# Side-chain preferences of a minibinder against YafQ

An arginine stands out at this site on the mRNA interferase YafQ, offering both a positive charge and a long side chain to pack against. The rest of the largely helical surface mixes lysines with nonpolar residues. The binder is a 91-residue minibinder. All structures and binding effects here are computed rather than measured, and may be mistaken.

Target sequence: MLKPIYTRQFAKDLKKMQKPGKSPKKIKNIMDDLVNEIPLDVKHRDHKLIGYYKGRRECHVEADWLLIYKATEKEIIFERTGTHSDLFD

Starting binder sequence: SMEERNLKMFKKLSSKKKEAVLFFAIAAGEEIFDSDEERQSFLKGAKSKDDEVKIQTFIDLISKVKNDFSSKIYSDFLKFVKFLLDLFKDQ

Co-folded model of the target and the binder:
Amino acid sequence: MLKPIYTRQFAKDLKKMQKPGKSPKKIKNIMDDLVNEIPLDVKHRDHKLIGYYKGRRECHVEADWLLIYKATEKEIIFERTGTHSDLFD
Amino acid sequence: SMEERNLKMFKKLSSKKKEAVLFFAIAAGEEIFDSDEERQSFLKGAKSKDDEVKIQTFIDLISKVKNDFSSKIYSDFLKFVKFLLDLFKDQ
Repeated sequence: MLKPIYTRQFAKDLKKMQKPGKSPKKIKNIMDDLVNEIPLDVKHRDHKLIGYYKGRRECHVEADWLLIYKATEKEIIFERTGTHSDLFD
Repeated sequence: SMEERNLKMFKKLSSKKKEAVLFFAIAAGEEIFDSDEERQSFLKGAKSKDDEVKIQTFIDLISKVKNDFSSKIYSDFLKFVKFLLDLFKDQ
């Protein structure tokens, strides 16, 4: 079980994603699986990032709702969440 | 009221989940605070080992936004707090 760390930017990102029809349950279920080191369902397309985010991973909460995180042996840092446009443009 | 329901939900959370909800509310609402000293005081309450202090910190945070900001900003803040409570509640 990894120790979860939440950044201030992640909190701001999460507030921006708080919209009608966006359920916190979806991202919470993914975060719980990651904290407990349970492999994500293939539909979440969990993968390594390159370039600026080298060393991080990305998964899809929904089609255009991304979660960027970095895991070590002991900790998981939830760094960013948001739309592809918000995070990469 | 949403305020009363949110407080009831907050009280039921584990100590670590209470801390997380407070952290997100404080960090995402940085502009709420008049000074860095005030923000740090709320963070200290959020990290207290005493759940009564965490609960009072939650009440004080909600009251500050209600008193210092417009009804629209307060309503939006309550909705965000509910989103956080739903995020951390047990399914």

In the starting model, binder helix 2 presents F23, F24, A27 and A28 to the target between Y6 and K15. Helix 5 lays F80, F83, L87 and F88 across target residues between L14 and K28. Each step mutates the running best, initially this starting design.

## Step 1: F83Y

The F83Y variant's predicted affinity stays about level with the running best. Either ring at this helix 5 position rests on target L14, Q18 and P24, so the hydroxyl appears tolerated without adding anything. F83 stays.

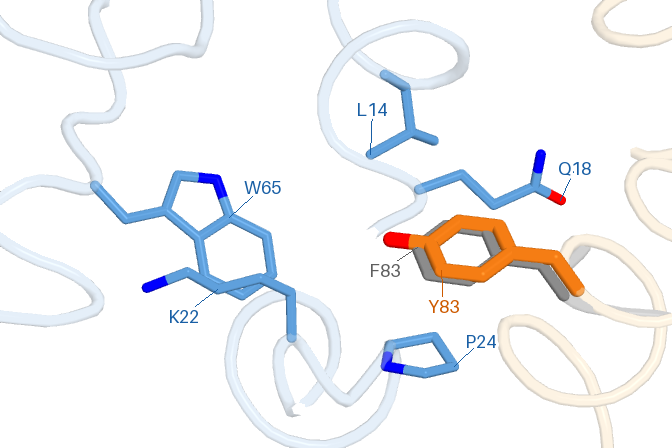
F83Y, with the old side chain gray, the new one orange, and target L14, Q18, K22, P24 and W65 blue. These views use one predicted model apiece and draw its polar contacts as dashes; only those that persist from model to model count as bonds in the text.

## Step 2: F24H

Were the binder to take on F24H, the predicted result would be a large loss of binding. F24 reaches from helix 2 to target Y6, F10, A11 and L14, whereas the variant cannot be placed reliably. Histidine's smaller, more polar ring probably suits this hydrophobic patch poorly.

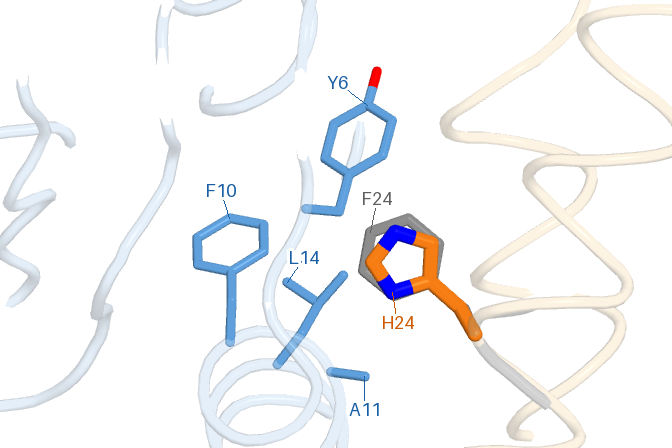
F24H overlaid on the earlier pose, beside target Y6, F10, A11 and L14.

## Step 3: A28E

After A28E, the binder is predicted to bind far more loosely. A28 in helix 2 sits against target A11 and K15, and glutamate leaves no dependable pose. Despite the nearby lysine, there may be too little room for a long, charged side chain.

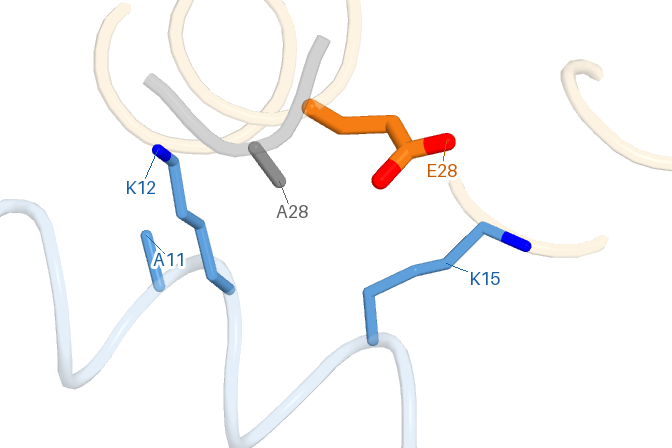
A28E beside target A11, K12 and K15.

## Step 4: A27G

A27G in the binder is expected to lower affinity for the target. The alanine methyl presses against target R8, while glycine only grazes R8 and K12. Lost packing is a plausible cause, and glycine may also destabilize helix 2.

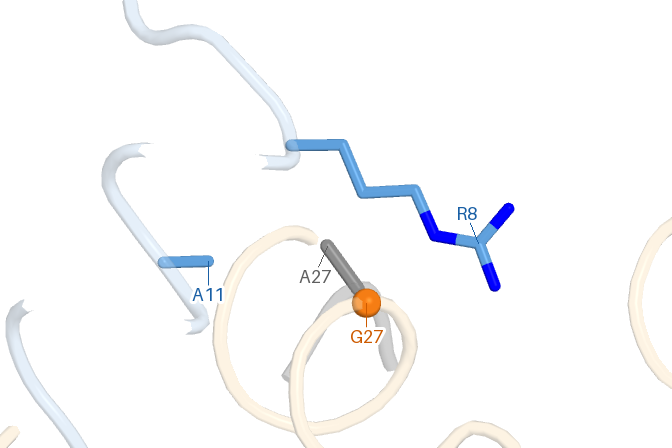
A27G with target R8 and A11.

## Step 5: F80D

Computed affinity following F80D falls sharply relative to the running best. F80 in helix 5 lies along target K15 and Q18, but the variant has no convincing placement. Aspartate's charge apparently cannot replace a broad ring covering the carbon portions of those side chains.

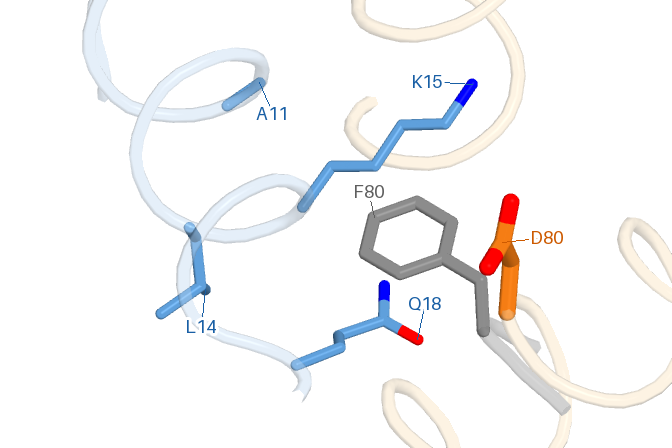
F80D near target A11, L14, K15 and Q18.

## Step 6: L84W

With L84W, the modelled complex seems much more loosely bound. L84 in helix 5 only brushes target L14, and with tryptophan the binding arrangement becomes uncertain. The bulky ring may crowd the interface or the binder's own core, since light contact need not mean spare room.

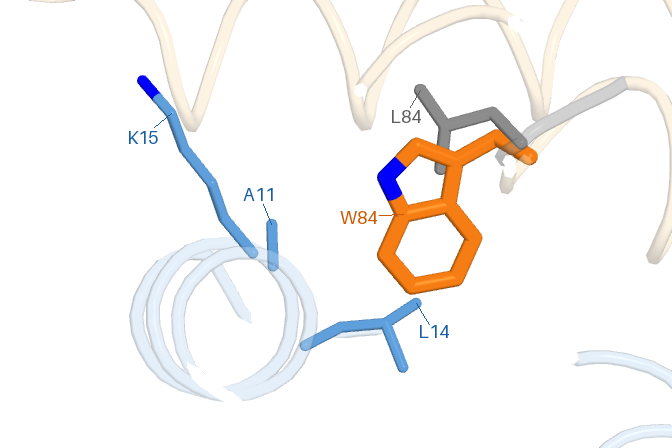
L84W overlaid on the earlier pose, near target A11, L14 and K15.

## Step 7: F83S

The F83S variant's predicted affinity sinks far below the running best. Without the ring that covers target L14, Q18 and P24, no trustworthy pose emerges. Because tyrosine is tolerated here, the likely problem is serine's small size rather than its hydroxyl.

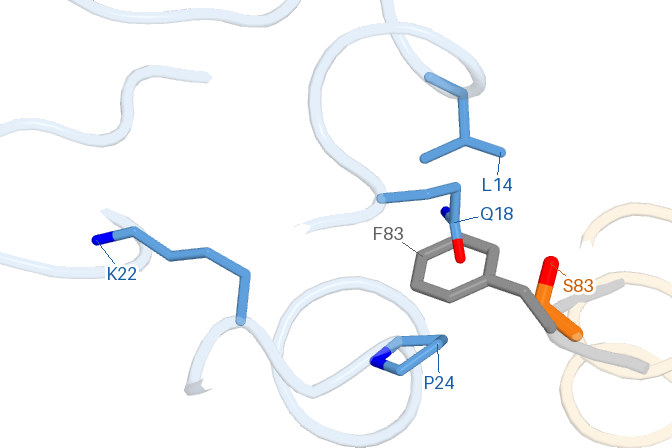
F83S facing target L14, Q18, K22 and P24.

## Step 8: R39L+F83L

Were the binder to adopt R39L+F83L, the expected result would be weaker binding. R39L in helix 3 removes a positive charge near target R8, leaving only a glancing contact. L83 still meets target Q18 and P24 but loses L14, while binder Q91 gains packing against target K28. Losing L14 may outweigh any relief from repulsion, though the two mutations cannot be separated. The starting design remains the running best.

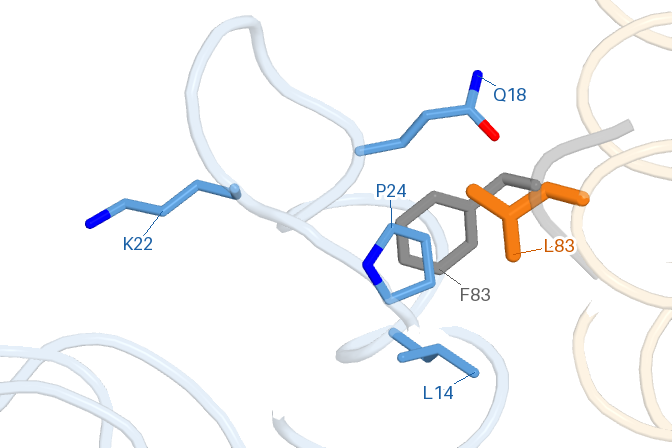
F83L with target L14, Q18, K22 and P24.

## Step 9: Q91T

After Q91T, the binder is predicted to bind much as before. Its last residue trades a faint contact with target K25 for equally faint ones with K28 and D32. The mutation is not kept.

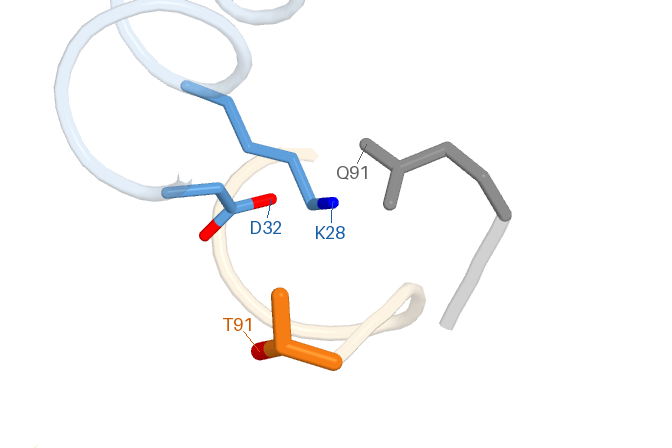
Q91T near target K28 and D32, with the old binder overlaid on the new pose.

## Step 10: Q91N

Q91N in the binder is expected to raise affinity, and it joins the running best. Like threonine, asparagine merely skims target K28 and D32, so its own contacts do not explain the gain. Changes elsewhere may: binder F83 adds packing with target K22, binder D86 meets target P24, and a backbone hydrogen bond links binder L87 to target K28.

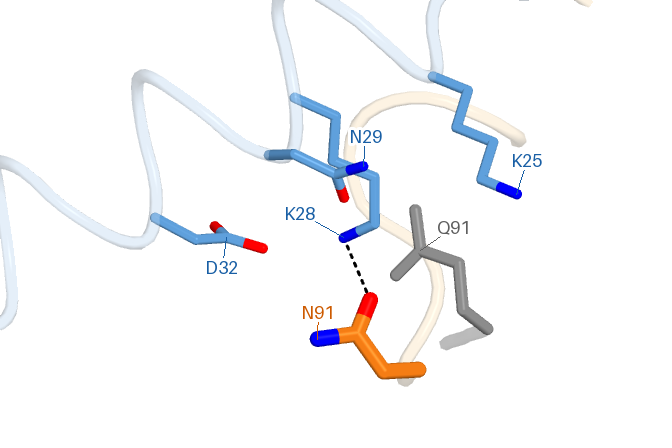
Q91N beside target K25, K28, N29 and D32.

## Step 11: A28V

Predicted affinity following A28V drops steeply against the running best. Valine still touches target A11 and K15, but binder F83 loses target K22, and binder L87 and K89 lose backbone hydrogen bonds to target K28. A new one between binder K79 and target Q18 does not appear to compensate. The extra bulk probably shifts the binder, consistent with the glutamate result.

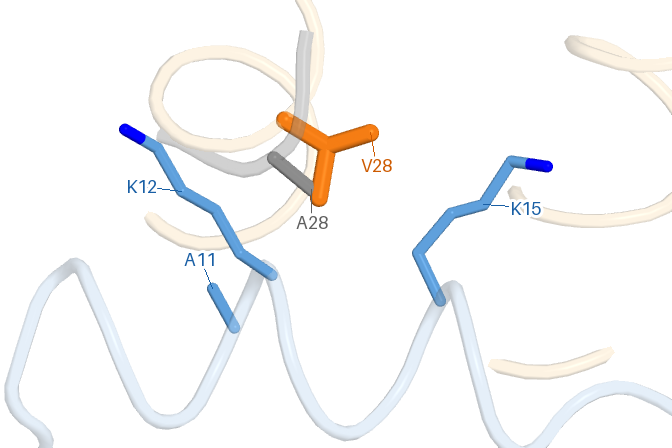
A28V against target A11, K12 and K15.

## Step 12: L87E

With L87E, the complex seems far more loosely bound in the prediction. L87 in helix 5 nestles against target P24 and K28, whereas the variant finds no settled pose. Burying a carboxylate probably costs more than attraction to the lysine returns.

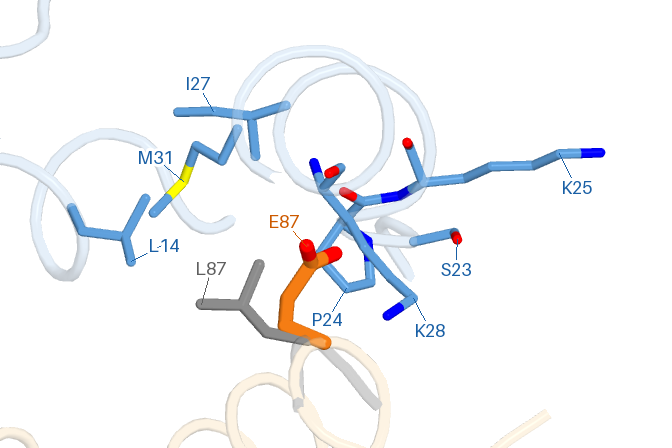
L87E overlaid on the earlier pose, among target residues including L14, P24, I27 and K28.

## Step 13: A27K

The A27K variant's computed affinity falls far below the running best. Alanine's contact with target R8 gives way to an unreliable placement. Lysine would bring a positive charge beside that arginine, making repulsion a likely contributor.

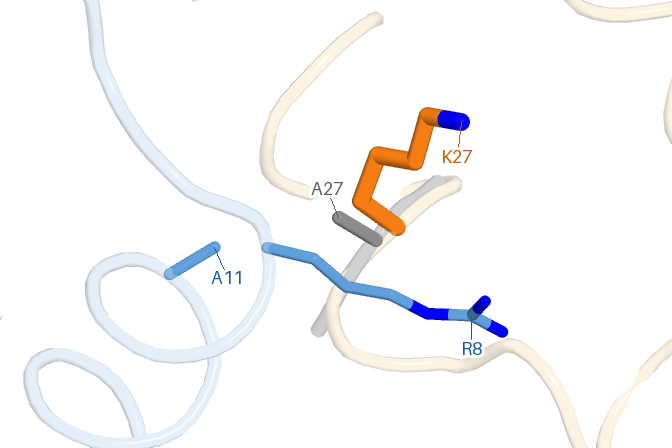
A27K beside target R8 and A11.

## Step 14: L87I

Were the binder to take on L87I, the predicted result would be improved binding. Isoleucine keeps target P24 and exchanges the K28 contacts for L14 and I27, suggesting that its branching fits this nonpolar surface better. Binder K79 also gains a backbone hydrogen bond to target Q18. Although binder F83 loses target K22 and binder K17 approaches the like-charged target K28, L87I is carried forward.

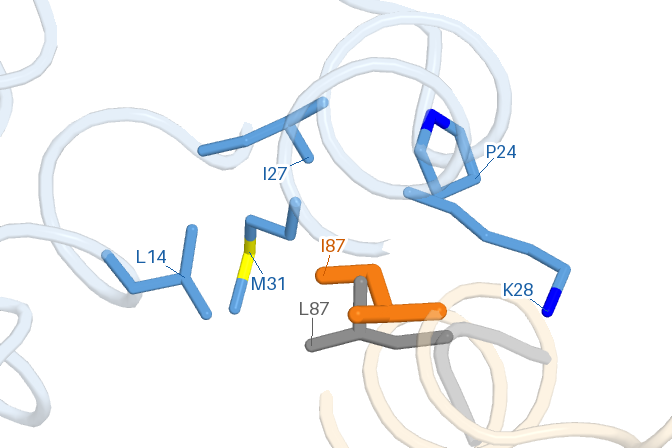
L87I among target L14, P24, I27, K28 and M31.

## Step 15: I87T

After I87T, the binder is expected to bind much more loosely. Isoleucine's fit against target L14, P24 and I27 is replaced by an uncertain pose. Threonine branches in the same place but is shorter and polar, so branching alone seems insufficient.

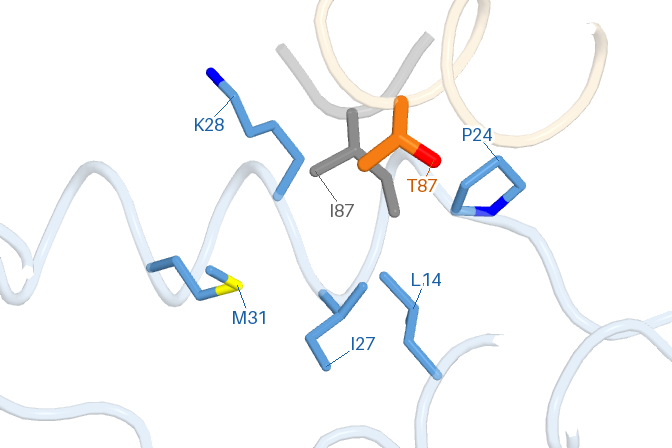
I87T among target L14, P24, I27, K28 and M31.

## Step 16: A27W

A27W in the binder is expected to lower affinity. Tryptophan still lies against target R8, but two salt bridges disappear: binder E30 to target R8, and binder E31 to target K15. The unfavorable proximity of binder R39 to R8 also goes. The large ring may displace the surrounding charged residues at a net cost.

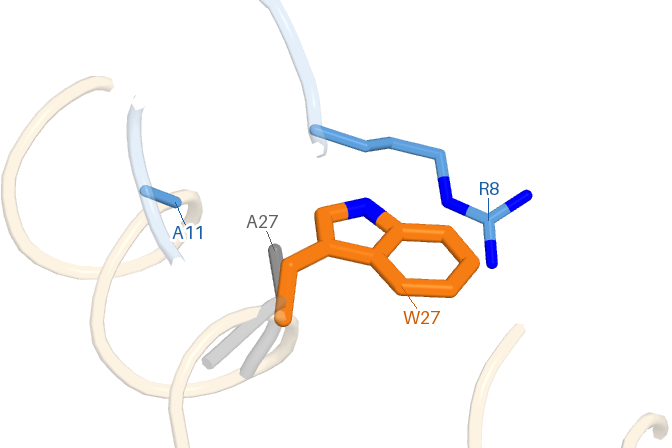
A27W with target R8 and A11.

## Step 17: R39Y

Modelled affinity following R39Y increases over the running best. In place of an arginine close to target R8, helix 3 now offers a tyrosine that packs against it and forms a hydrogen bond. Exchanging repulsion for favorable contact plausibly explains the gain, and R39Y is kept.

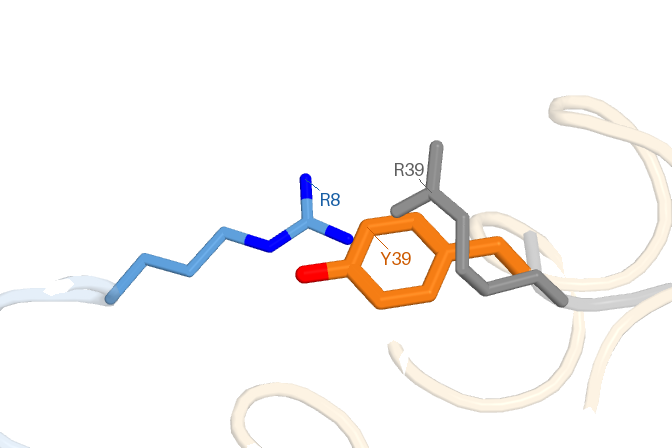
R39Y beside target R8.

## Step 18: F23I+E30R

With F23I+E30R, the predicted complex seems far more loosely bound. In the running best, F23 in helix 2 covers target Y6 and T7, and loop residue E30 forms salt bridges with target R8 and K12. The variant cannot be positioned with confidence. Ring loss, charge reversal or both could be responsible.

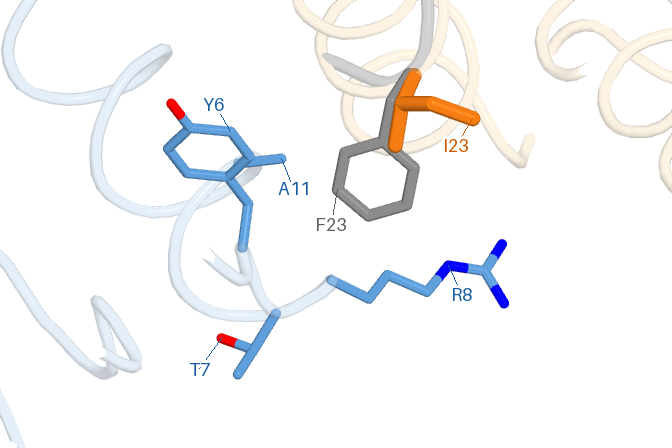
F23I overlaid on the earlier pose, near target Y6, T7, R8 and A11.

## Step 19: G29N+Y74F

The G29N+Y74F variant's predicted affinity rises above the running best. Binder loop residue G29 has no lasting target contact, whereas N29 lies against target K15 and hydrogen-bonds to it. Position 74 in helix 5 makes no consistent target contact either way, and binder Y39 loses its hydrogen bond to target R8. The K15 contact may help, but neither mutation is tested alone. Both are kept.

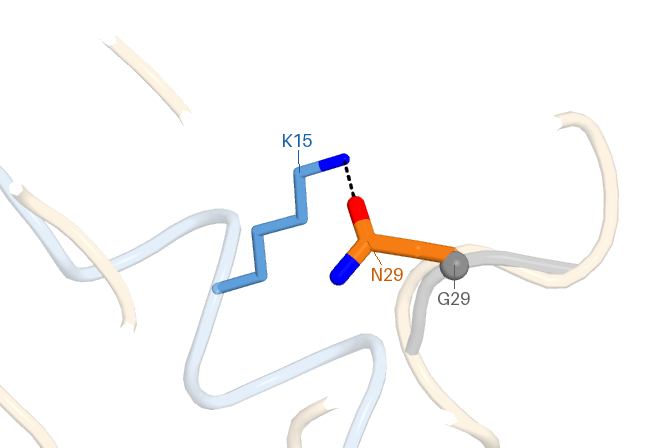
G29N beside target K15.

## What YafQ wants from a binder

The best design overall carries G29N+R39Y+Y74F+L87I+Q91N. It is predicted to bind far better than the start, with a confidently modelled interface.

Final binder sequence: SMEERNLKMFKKLSSKKKEAVLFFAIAANEEIFDSDEEYQSFLKGAKSKDDEVKIQTFIDLISKVKNDFSSKIFSDFLKFVKFLLDIFKDN

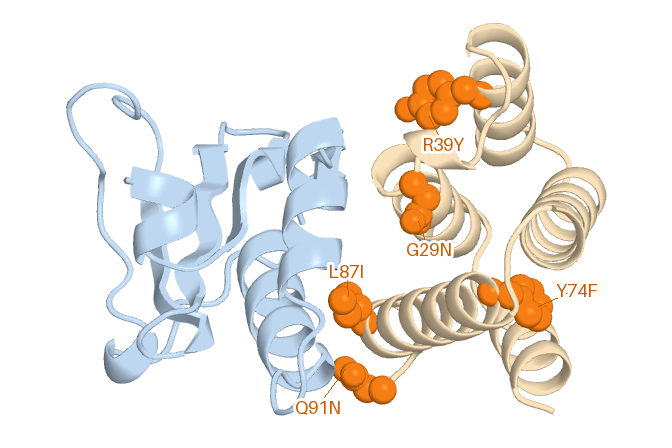
The final complex, with the target pale blue, the binder pale orange and the side chains that differ from the start as orange spheres.

The predictions favor a hydrophobic center carried by binder helices 2 and 5. That means phenylalanine at 24 against target Y6, F10, A11 and L14, phenylalanine at 80 along K15 and Q18, and phenylalanine or tyrosine at 83 over L14, Q18 and P24. At binder position 87, isoleucine is preferred to leucine. Small polar or charged replacements in this group fare very poorly. Alanine is favored over every alternative tried at binder positions 27 and 28, and leucine over tryptophan at 84.

Around that center, the predictions favor acidic or neutral partners for the target's positive residues. Binder E30 pairs with target R8 and K12, while binder E31 and N29 meet target K15, although their individual contributions, like that of binder F23, remain untested. Tyrosine is preferred to arginine at 39, and asparagine is preferred at 91 for less clear reasons. The changes to avoid are positive charge near target R8, extra bulk at the close-fitting alanines, and giving up hydrophobic packing for an acidic residue simply because a target lysine is nearby.